# A minibinder against a Pseudovibrio beta-N-acetylhexosaminidase

An arginine, with its long stem and positively charged tip, marked the site on the target, a beta-N-acetylhexosaminidase from Pseudovibrio. Its loop continued into a largely nonpolar stretch containing two prolines.

Target sequence: MFLKSFISGCFGPELSAEDKAFFRDQNPVGLILFARNMETPGQIRRLCDDFREAVGRADAPVFIDQEGGRVQRFGAPHVPVYPAAGEIARLYRQDEAGAKRAAYLHALLIGLDLVDLGLSGNCIPCLDMPVDGASDIIGLRAYGCDAQLVSVLGRAAMDGCLAAGVMPVMKHMPGHGHALVDSHLSLPRVSCTLEELEARDLLPFQHLRDCPMGMTAHIVFSEIDKDHPVTQSSHAIQRVIREAIGFDGVLISDDISMKALGGDLKGRVEKIVAAGCDLVLHCNGELDEMKQVAACVPEVNGKRLERLEAAMARNTQVFNGDETHLRTEFDELCAAARRIDA

Starting minibinder, 92 residues: MTREEIERAFRQFQRFLEEQLAELQEALRERRRHSGGLEGDIEDLLELVMHMRRQFEHSDDFPGGFRAEAEEFFDQAIDALQDLLREVRRRR

In silico complex, binder last:
Amino acid sequence: MFLKSFISGCFGPELSAEDKAFFRDQNPVGLILFARNMETPGQIRRLCDDFREAVGRADAPVFIDQEGGRVQRFGAPHVPVYPAAGEIARLYRQDEAGAKRAAYLHALLIGLDLVDLGLSGNCIPCLDMPVDGASDIIGLRAYGCDAQLVSVLGRAAMDGCLAAGVMPVMKHMPGHGHALVDSHLSLPRVSCTLEELEARDLLPFQHLRDCPMGMTAHIVFSEIDKDHPVTQSSHAIQRVIREAIGFDGVLISDDISMKALGGDLKGRVEKIVAAGCDLVLHCNGELDEMKQVAACVPEVNGKRLERLEAAMARNTQVFNGDETHLRTEFDELCAAARRIDA
Amino acid sequence: MTREEIERAFRQFQRFLEEQLAELQEALRERRRHSGGLEGDIEDLLELVMHMRRQFEHSDDFPGGFRAEAEEFFDQAIDALQDLLREVRRRR
Repeated sequence: MFLKSFISGCFGPELSAEDKAFFRDQNPVGLILFARNMETPGQIRRLCDDFREAVGRADAPVFIDQEGGRVQRFGAPHVPVYPAAGEIARLYRQDEAGAKRAAYLHALLIGLDLVDLGLSGNCIPCLDMPVDGASDIIGLRAYGCDAQLVSVLGRAAMDGCLAAGVMPVMKHMPGHGHALVDSHLSLPRVSCTLEELEARDLLPFQHLRDCPMGMTAHIVFSEIDKDHPVTQSSHAIQRVIREAIGFDGVLISDDISMKALGGDLKGRVEKIVAAGCDLVLHCNGELDEMKQVAACVPEVNGKRLERLEAAMARNTQVFNGDETHLRTEFDELCAAARRIDA
Repeated sequence: MTREEIERAFRQFQRFLEEQLAELQEALRERRRHSGGLEGDIEDLLELVMHMRRQFEHSDDFPGGFRAEAEEFFDQAIDALQDLLREVRRRR
């Protein structure tokens, strides 16, 4: 069975017989988990094992959004809760080396929790740089608004993921920092020119263009493509993401189940594939929708396969250091960051 | 998990949530035009709190006196988030 060009959610904490048959027959590249899928460590590990057994690939990636702050799908009491990227970044101006170390350890320690649970991918770093007025949409999910700061801390986080054996996914290309509307409510429209983006928003993505995977934004950049969000725009993907950023890794759409995209699911998937995303992301775990997505995506071959194989080759490390010592060091750095006024 | 480990996890989560609430409250005071994103943030945090509450409630080694304290904290946190959510919605 050839791989199909999507990453799929699942409905609950366990795969039904119908879910297992679907995954066996359609063989998505990976799975993504949310709080509804995660009750206990043992259950989570069994869910990951059942998915990998169903697709017949022991290394099939299982992803999560474990950013820290308000975006954590699993936490206390089973694993620690972690601060948001922006909380760590408070340390940067007084102690750049400490901030870099904290961002590295943040991603590494989260990654170790994830590997212990059977997961192998995390959708970090967020490299978005909010403008005034937009900061309440991204908030502390962003490291900050300075390209050098975001590039340094974002790379540290990417390195931390890889050191833990966890696939990083940088997001949300070409930048979500100008969006003044939450994409869950309506599709944001932004009037930035490519030149304006190159001068600011693209810089962290350019610095991290060697990241194995990246995710698009559901934003209409009207000066680039007035009719389509980036996720569905061949012009935005080719001109901005592949050329201006120079990203040649695996490009994943943001979640296509978001109603703000409009149209039916088949139409959304077809536009995303035609636009040049390598993988379609469908998160809600509704089996009837999962079947519609699978029917519309291509097999992973050609350039998609080359990119996927290169990404998987980057994610082979096994951590063997002193985790307890690193957690103590991280806690001290976080305490230092908390003492700094925002 | 031991009782000590569960208590440590609760104290960590308690500190985390207090920090998130303070940030949301400050964001609400400073931002008048873009409450839609703040609404989503409050909803996300409320969902996280409810999920964590269920995890603590199902812990086998949860001490009785400590359980009452944790339940009161979760009640107060949910009430505070619901109050913030109502305020954000009023401003729309």

None of these binders was made or assayed, so all structures and outcomes are computed predictions.

In the starting model, the binder's first helix laid Ala9, Phe13 and Phe16 along the target loop from Gly69 to Val81. From the second helix, Asp41 formed a salt bridge with target Arg70, while Met52 and Phe56 covered target Phe74 to Pro77. Each variant was built on the template, the best design up to that point, and compared with it.

1. I6K came out far ahead in the prediction and became the template. Ile6, in the first helix, had made no lasting contact, whereas lysine lay against target Pro77, plausibly through its methylene chain. The pose shifted: binder Met1 moved from target Pro77 to Val79, and binder Phe16 and Gln20 reached target Arg70. The gain may have reflected this wider reseating.

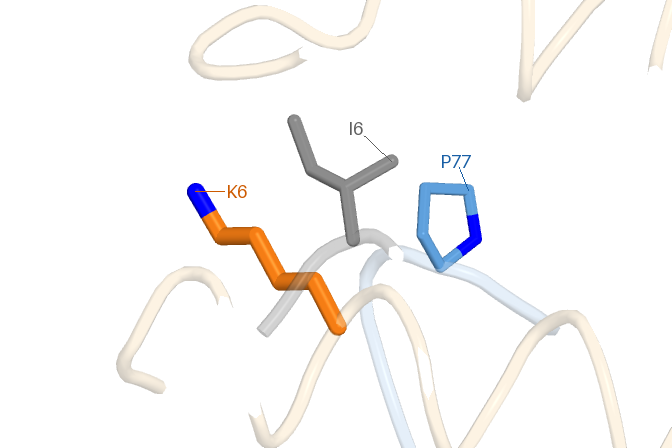
I6K beside target Pro77, with the old side chain gray, the new one orange and the target blue. Throughout, dashed lines are the polar contacts of just the one model drawn; a bond that most other predictions lack is treated as absent in the text.

2. Q20W+L48S+Q55N was strongly disfavored by the calculation, which found no reliable pose. In the template, Gln20 hydrogen-bonded to target Arg70, and Leu48 rested against the same residue. Gln55, in the second helix, bonded to the backbone of target Met38, Arg73 and Gly75. A shorter asparagine might not span that network, but no single mutation could be blamed.

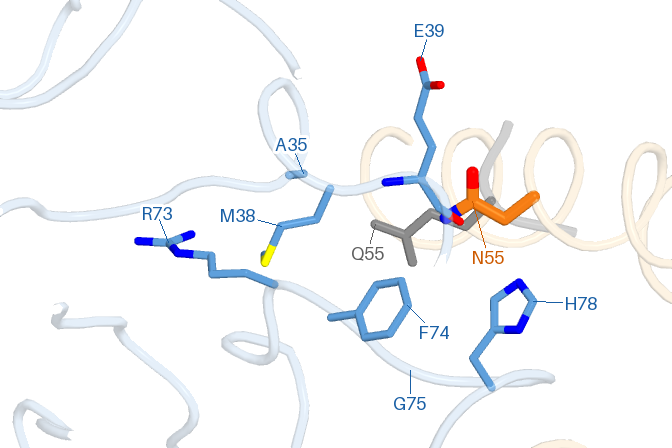
Q55N with target Met38, Arg73, Phe74, Gly75 and His78.

3. With R8M+Q20Y+Q55D, computed binding went down sharply, and the binder's placement became uncertain. Methionine could not keep the salt bridge from binder Arg8 to target Asp331, and tyrosine replaced the amide facing target Arg70. Aspartate at position 55 had no side-chain hydrogen to donate to backbone carbonyls. Any of these could have contributed.

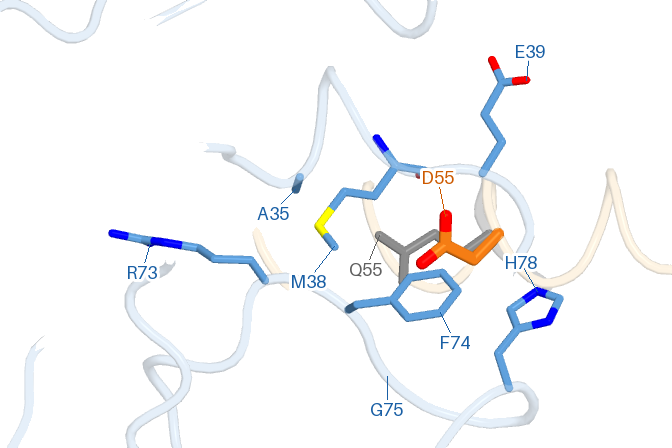
Q55D, laid onto the template's pose, with target Met38, Arg73 and Gly75.

4. The modelled interface deteriorated greatly with K6Y+F13L+S59R. Binder Lys6 and the loop residue Ser59 had both touched target Pro77, but Tyr6 found no steady partner and Arg59 only grazed target His78. Leu13 sat more closely on target Ala76 and Val81 than phenylalanine had. The pose shifted, however, and binder Phe16 left target Arg70. The losses apparently outweighed the new packing.

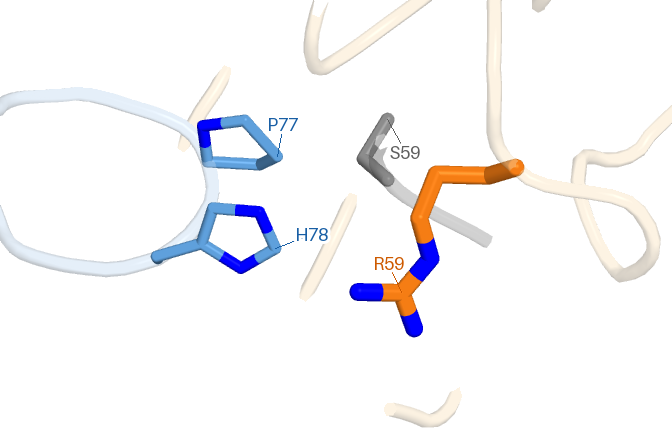
S59R with target Pro77 and His78.

5. Q20R alone was predicted to impair binding severely, leaving no dependable pose. The binder's glutamine had hydrogen-bonded to target Arg70. Arginine could not accept such a bond and would bring a bulky positive group near another, a likely reason for the decline.

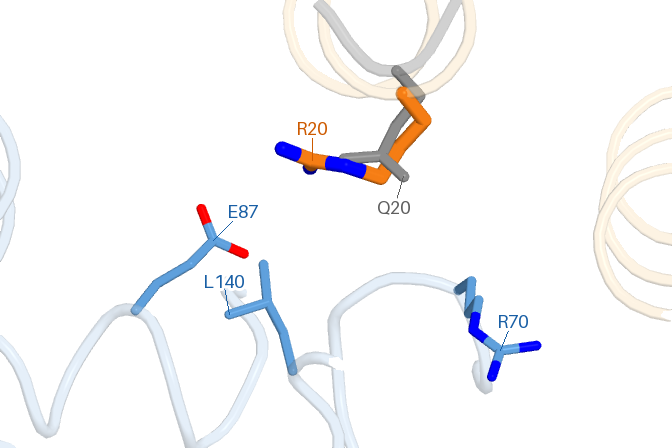
Q20R with target Arg70, Glu87 and Leu140.

6. F13M+F16G+S35T came out far behind in the prediction, without a settled arrangement. Binder Phe16 had covered target Gly69 and Arg70, Phe13 had brushed target Ala76 and Val81, and Ser35 had lacked a stable contact. Glycine removes the ring and tends to weaken helices, making F16G the leading suspect, although it was never isolated.

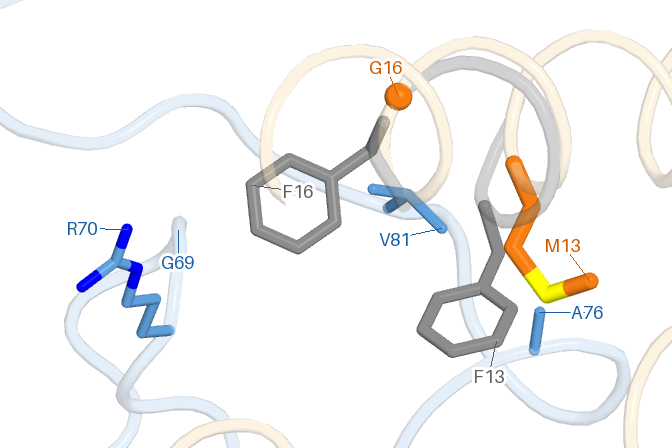
F13M+F16G, laid onto the template's pose, with target Gly69, Arg70, Ala76 and Val81.

7. For H51D+M52K+S59V, computed binding fell steeply, and the complex could not be modelled with confidence. Binder His51, Met52 and Ser59 had rested on target Ala35, Gly75 and Pro77, respectively. Two new charges in the second helix may have been costly against these uncharged partners.

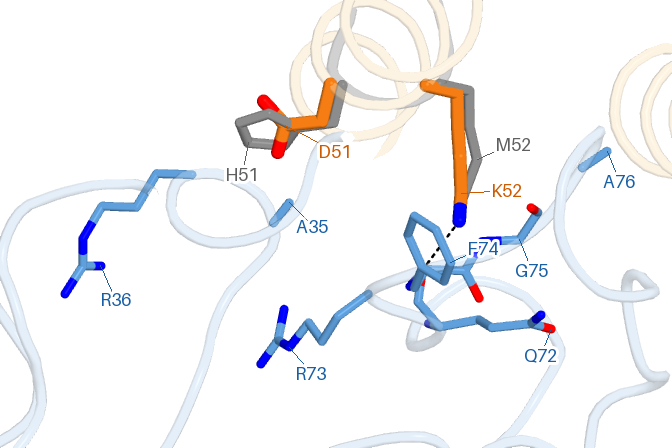
H51D+M52K with target Ala35, Phe74 and Gly75.

8. The calculation heavily disfavored Q55F+S59H+F62M and gave no trustworthy pose. Phenylalanine could not reproduce the side-chain hydrogen bonds of binder Gln55, whose loss again offered a plausible explanation. Binder Ser59 and Phe62 had both leaned on target Pro77, so their replacement may also have mattered.

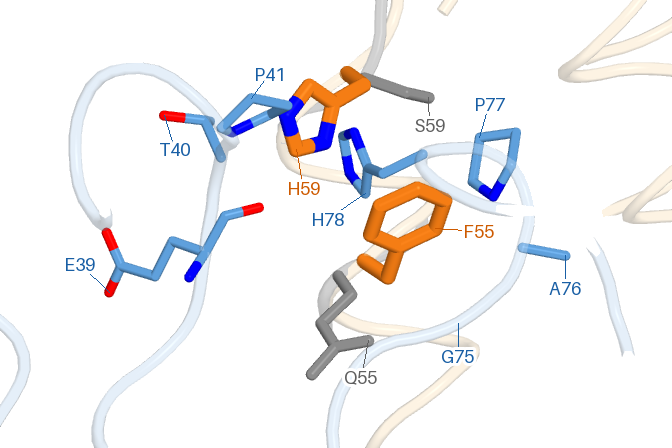
Q55F+S59H, laid onto the template's pose, with target Glu39, Gly75, Pro77 and His78.

9. A9F left computed binding about level, and the template was kept. Binder Ala9 had only skimmed the target loop, whereas the ring lay across target Pro77, Val79 and Pro80. Other contacts came and went nearby. The contacts did not explain why the extra nonpolar coverage brought no benefit.

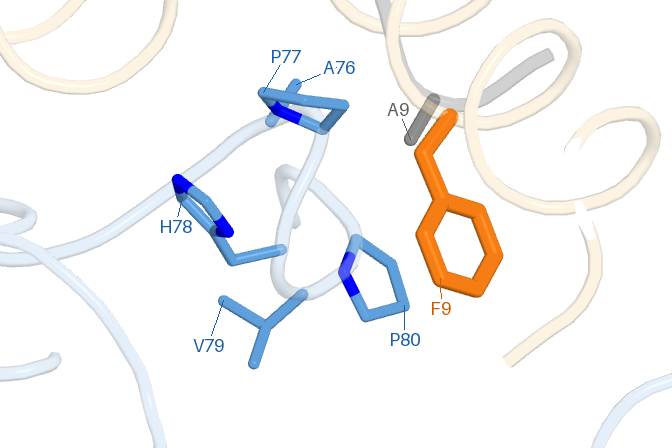
A9F with target Pro77, Val79 and Pro80.

10. The modelled interface improved with D44Q+L45V+F62L, which became the template. In the second helix, Asp44 had had no steady partner, but Gln44 hydrogen-bonded to target Arg70 and lay alongside it. Val45 met that arginine more fully than leucine had, while Leu62 kept only a faint contact with target Pro77. Closer enclosure of Arg70 probably helped, though the credit could not be divided among the mutations.

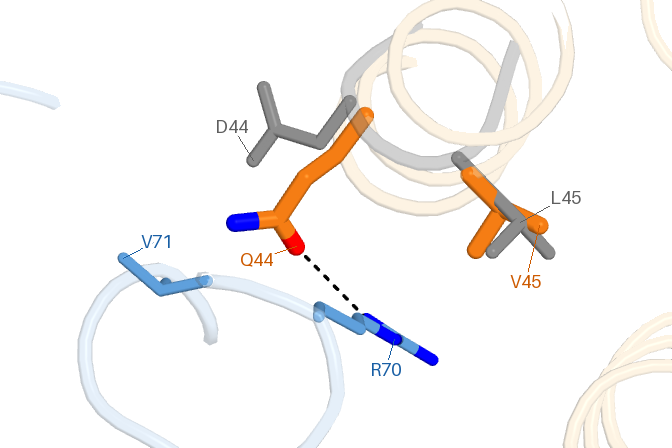
D44Q+L45V with target Arg70 and Val71.

11. A9Y+Q20E+D41N roughly tied with the template in the prediction and was not retained. Where Ala9 had touched target Ala76 and Pro77, tyrosine covered Pro77, Val79 and Pro80. Binder Glu20 gained a salt bridge to target Arg70, while position 41 traded its own for hydrogen bonds to target Arg70 and Asp136. The charge pair had in effect moved between helices, perhaps explaining the tie.

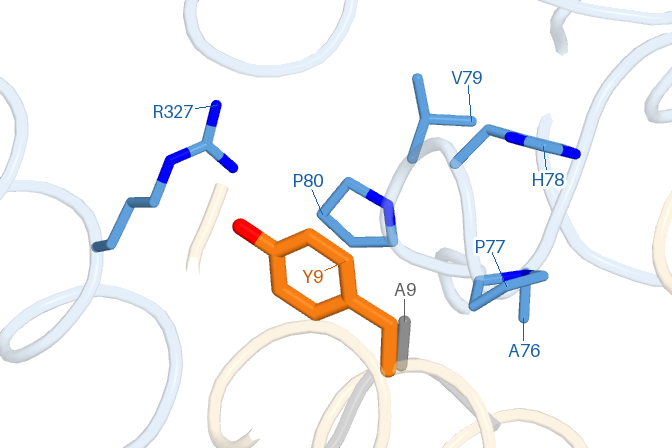
A9Y with target Ala76, Pro77, Val79 and Pro80.

12. F10Q was predicted to impair binding greatly, and no credible pose emerged. Binder Phe10 had made only glancing contact with target Ala76, too little to explain the result. Its ring may instead have supported the binder's own helical packing, a role poorly served by polar glutamine.

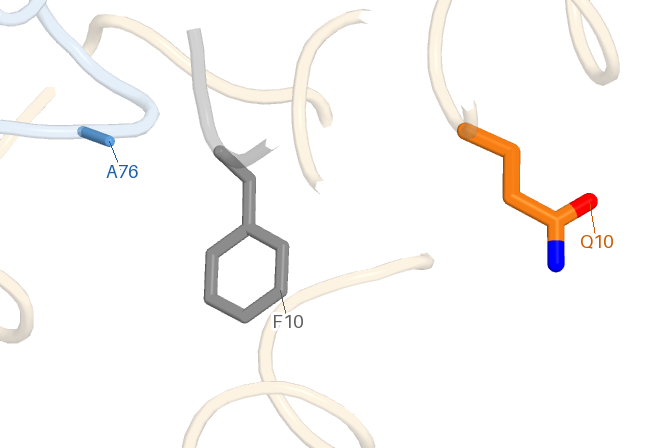
F10Q, laid onto the template's pose, with target Ala76.

13. With A9Y alone, computed binding was essentially unchanged, and the template stood. Tyrosine again exchanged alanine's contact with target Ala76 for Val79 and Pro80 while keeping Pro77, and binder Phe16 reached target Val81. As with phenylalanine, there seemed to be room for a ring but no need for one.

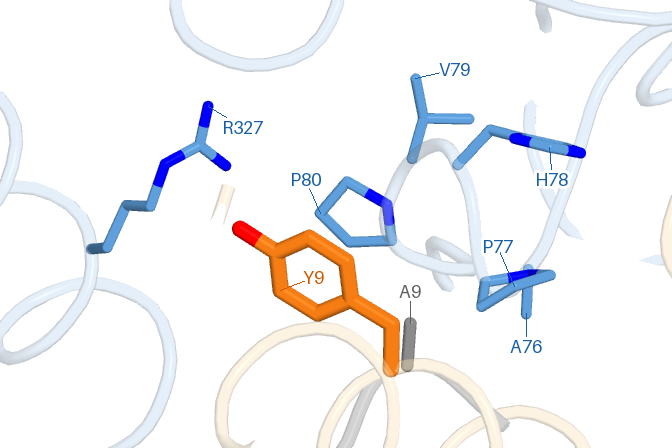
A9Y beside the target segment from Ala76 to Pro80.

14. A9Y+Q20E+S59V was neither favored nor disfavored by the calculation and was set aside. Tyr9 covered the same patch, Glu20 turned the hydrogen bond with target Arg70 into a salt bridge, and Val59 added target His78 to serine's contact with Pro77. Tolerance of valine suggested that variant 7 had suffered from H51D or M52K, although its template differed.

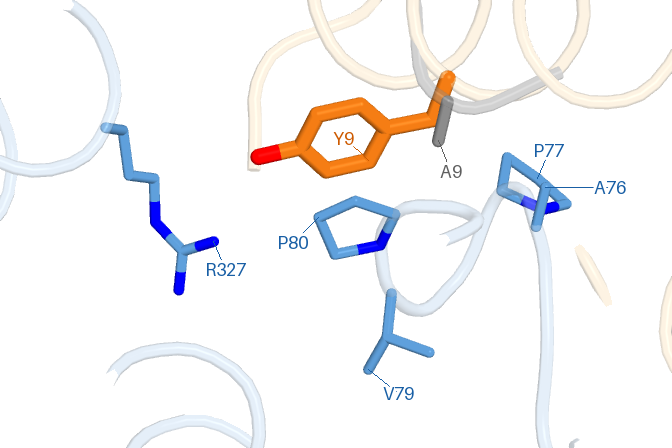
A9Y with target Pro77, Val79, Pro80 and Arg327.

The best design was variant 10, which carried I6K+D44Q+L45V+F62L and came out far ahead of the start in the prediction, with a confidently modelled interface.

Final sequence: MTREEKERAFRQFQRFLEEQLAELQEALRERRRHSGGLEGDIEQVLELVMHMRRQFEHSDDLPGGFRAEAEEFFDQAIDALQDLLREVRRRR

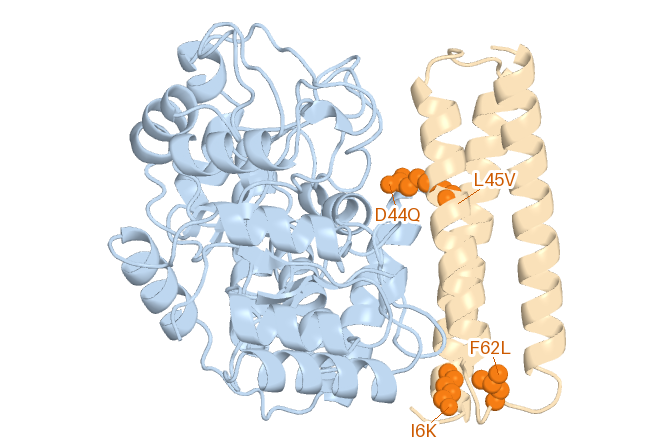
The final complex, with the target pale blue, the binder pale orange and the side chains that differ from the start as orange spheres.

The predictions favored a binder that surrounded target Arg70 with hydrogen-bond acceptors, amide or acidic at positions 20 and 41 and glutamine at 44, backed by nonpolar Phe16, Val45 and Leu48. Target Pro77 formed a second center, met by binder Lys6, Ala9, Phe56 and Ser59, with lysine at 6 the only gain traced to a single mutation. Binder Met52 lay on the intervening loop, and Gln55 bonded to the target backbone. Aromatic rings at binder position 9 were tolerated without benefit. The calculation disfavored arginine at 20 and glutamine in place of Phe10. On the weaker evidence of combined mutations, it also disfavored aromatics at 20, glycine at 16, charges at 51 and 52, and each replacement tried for Gln55.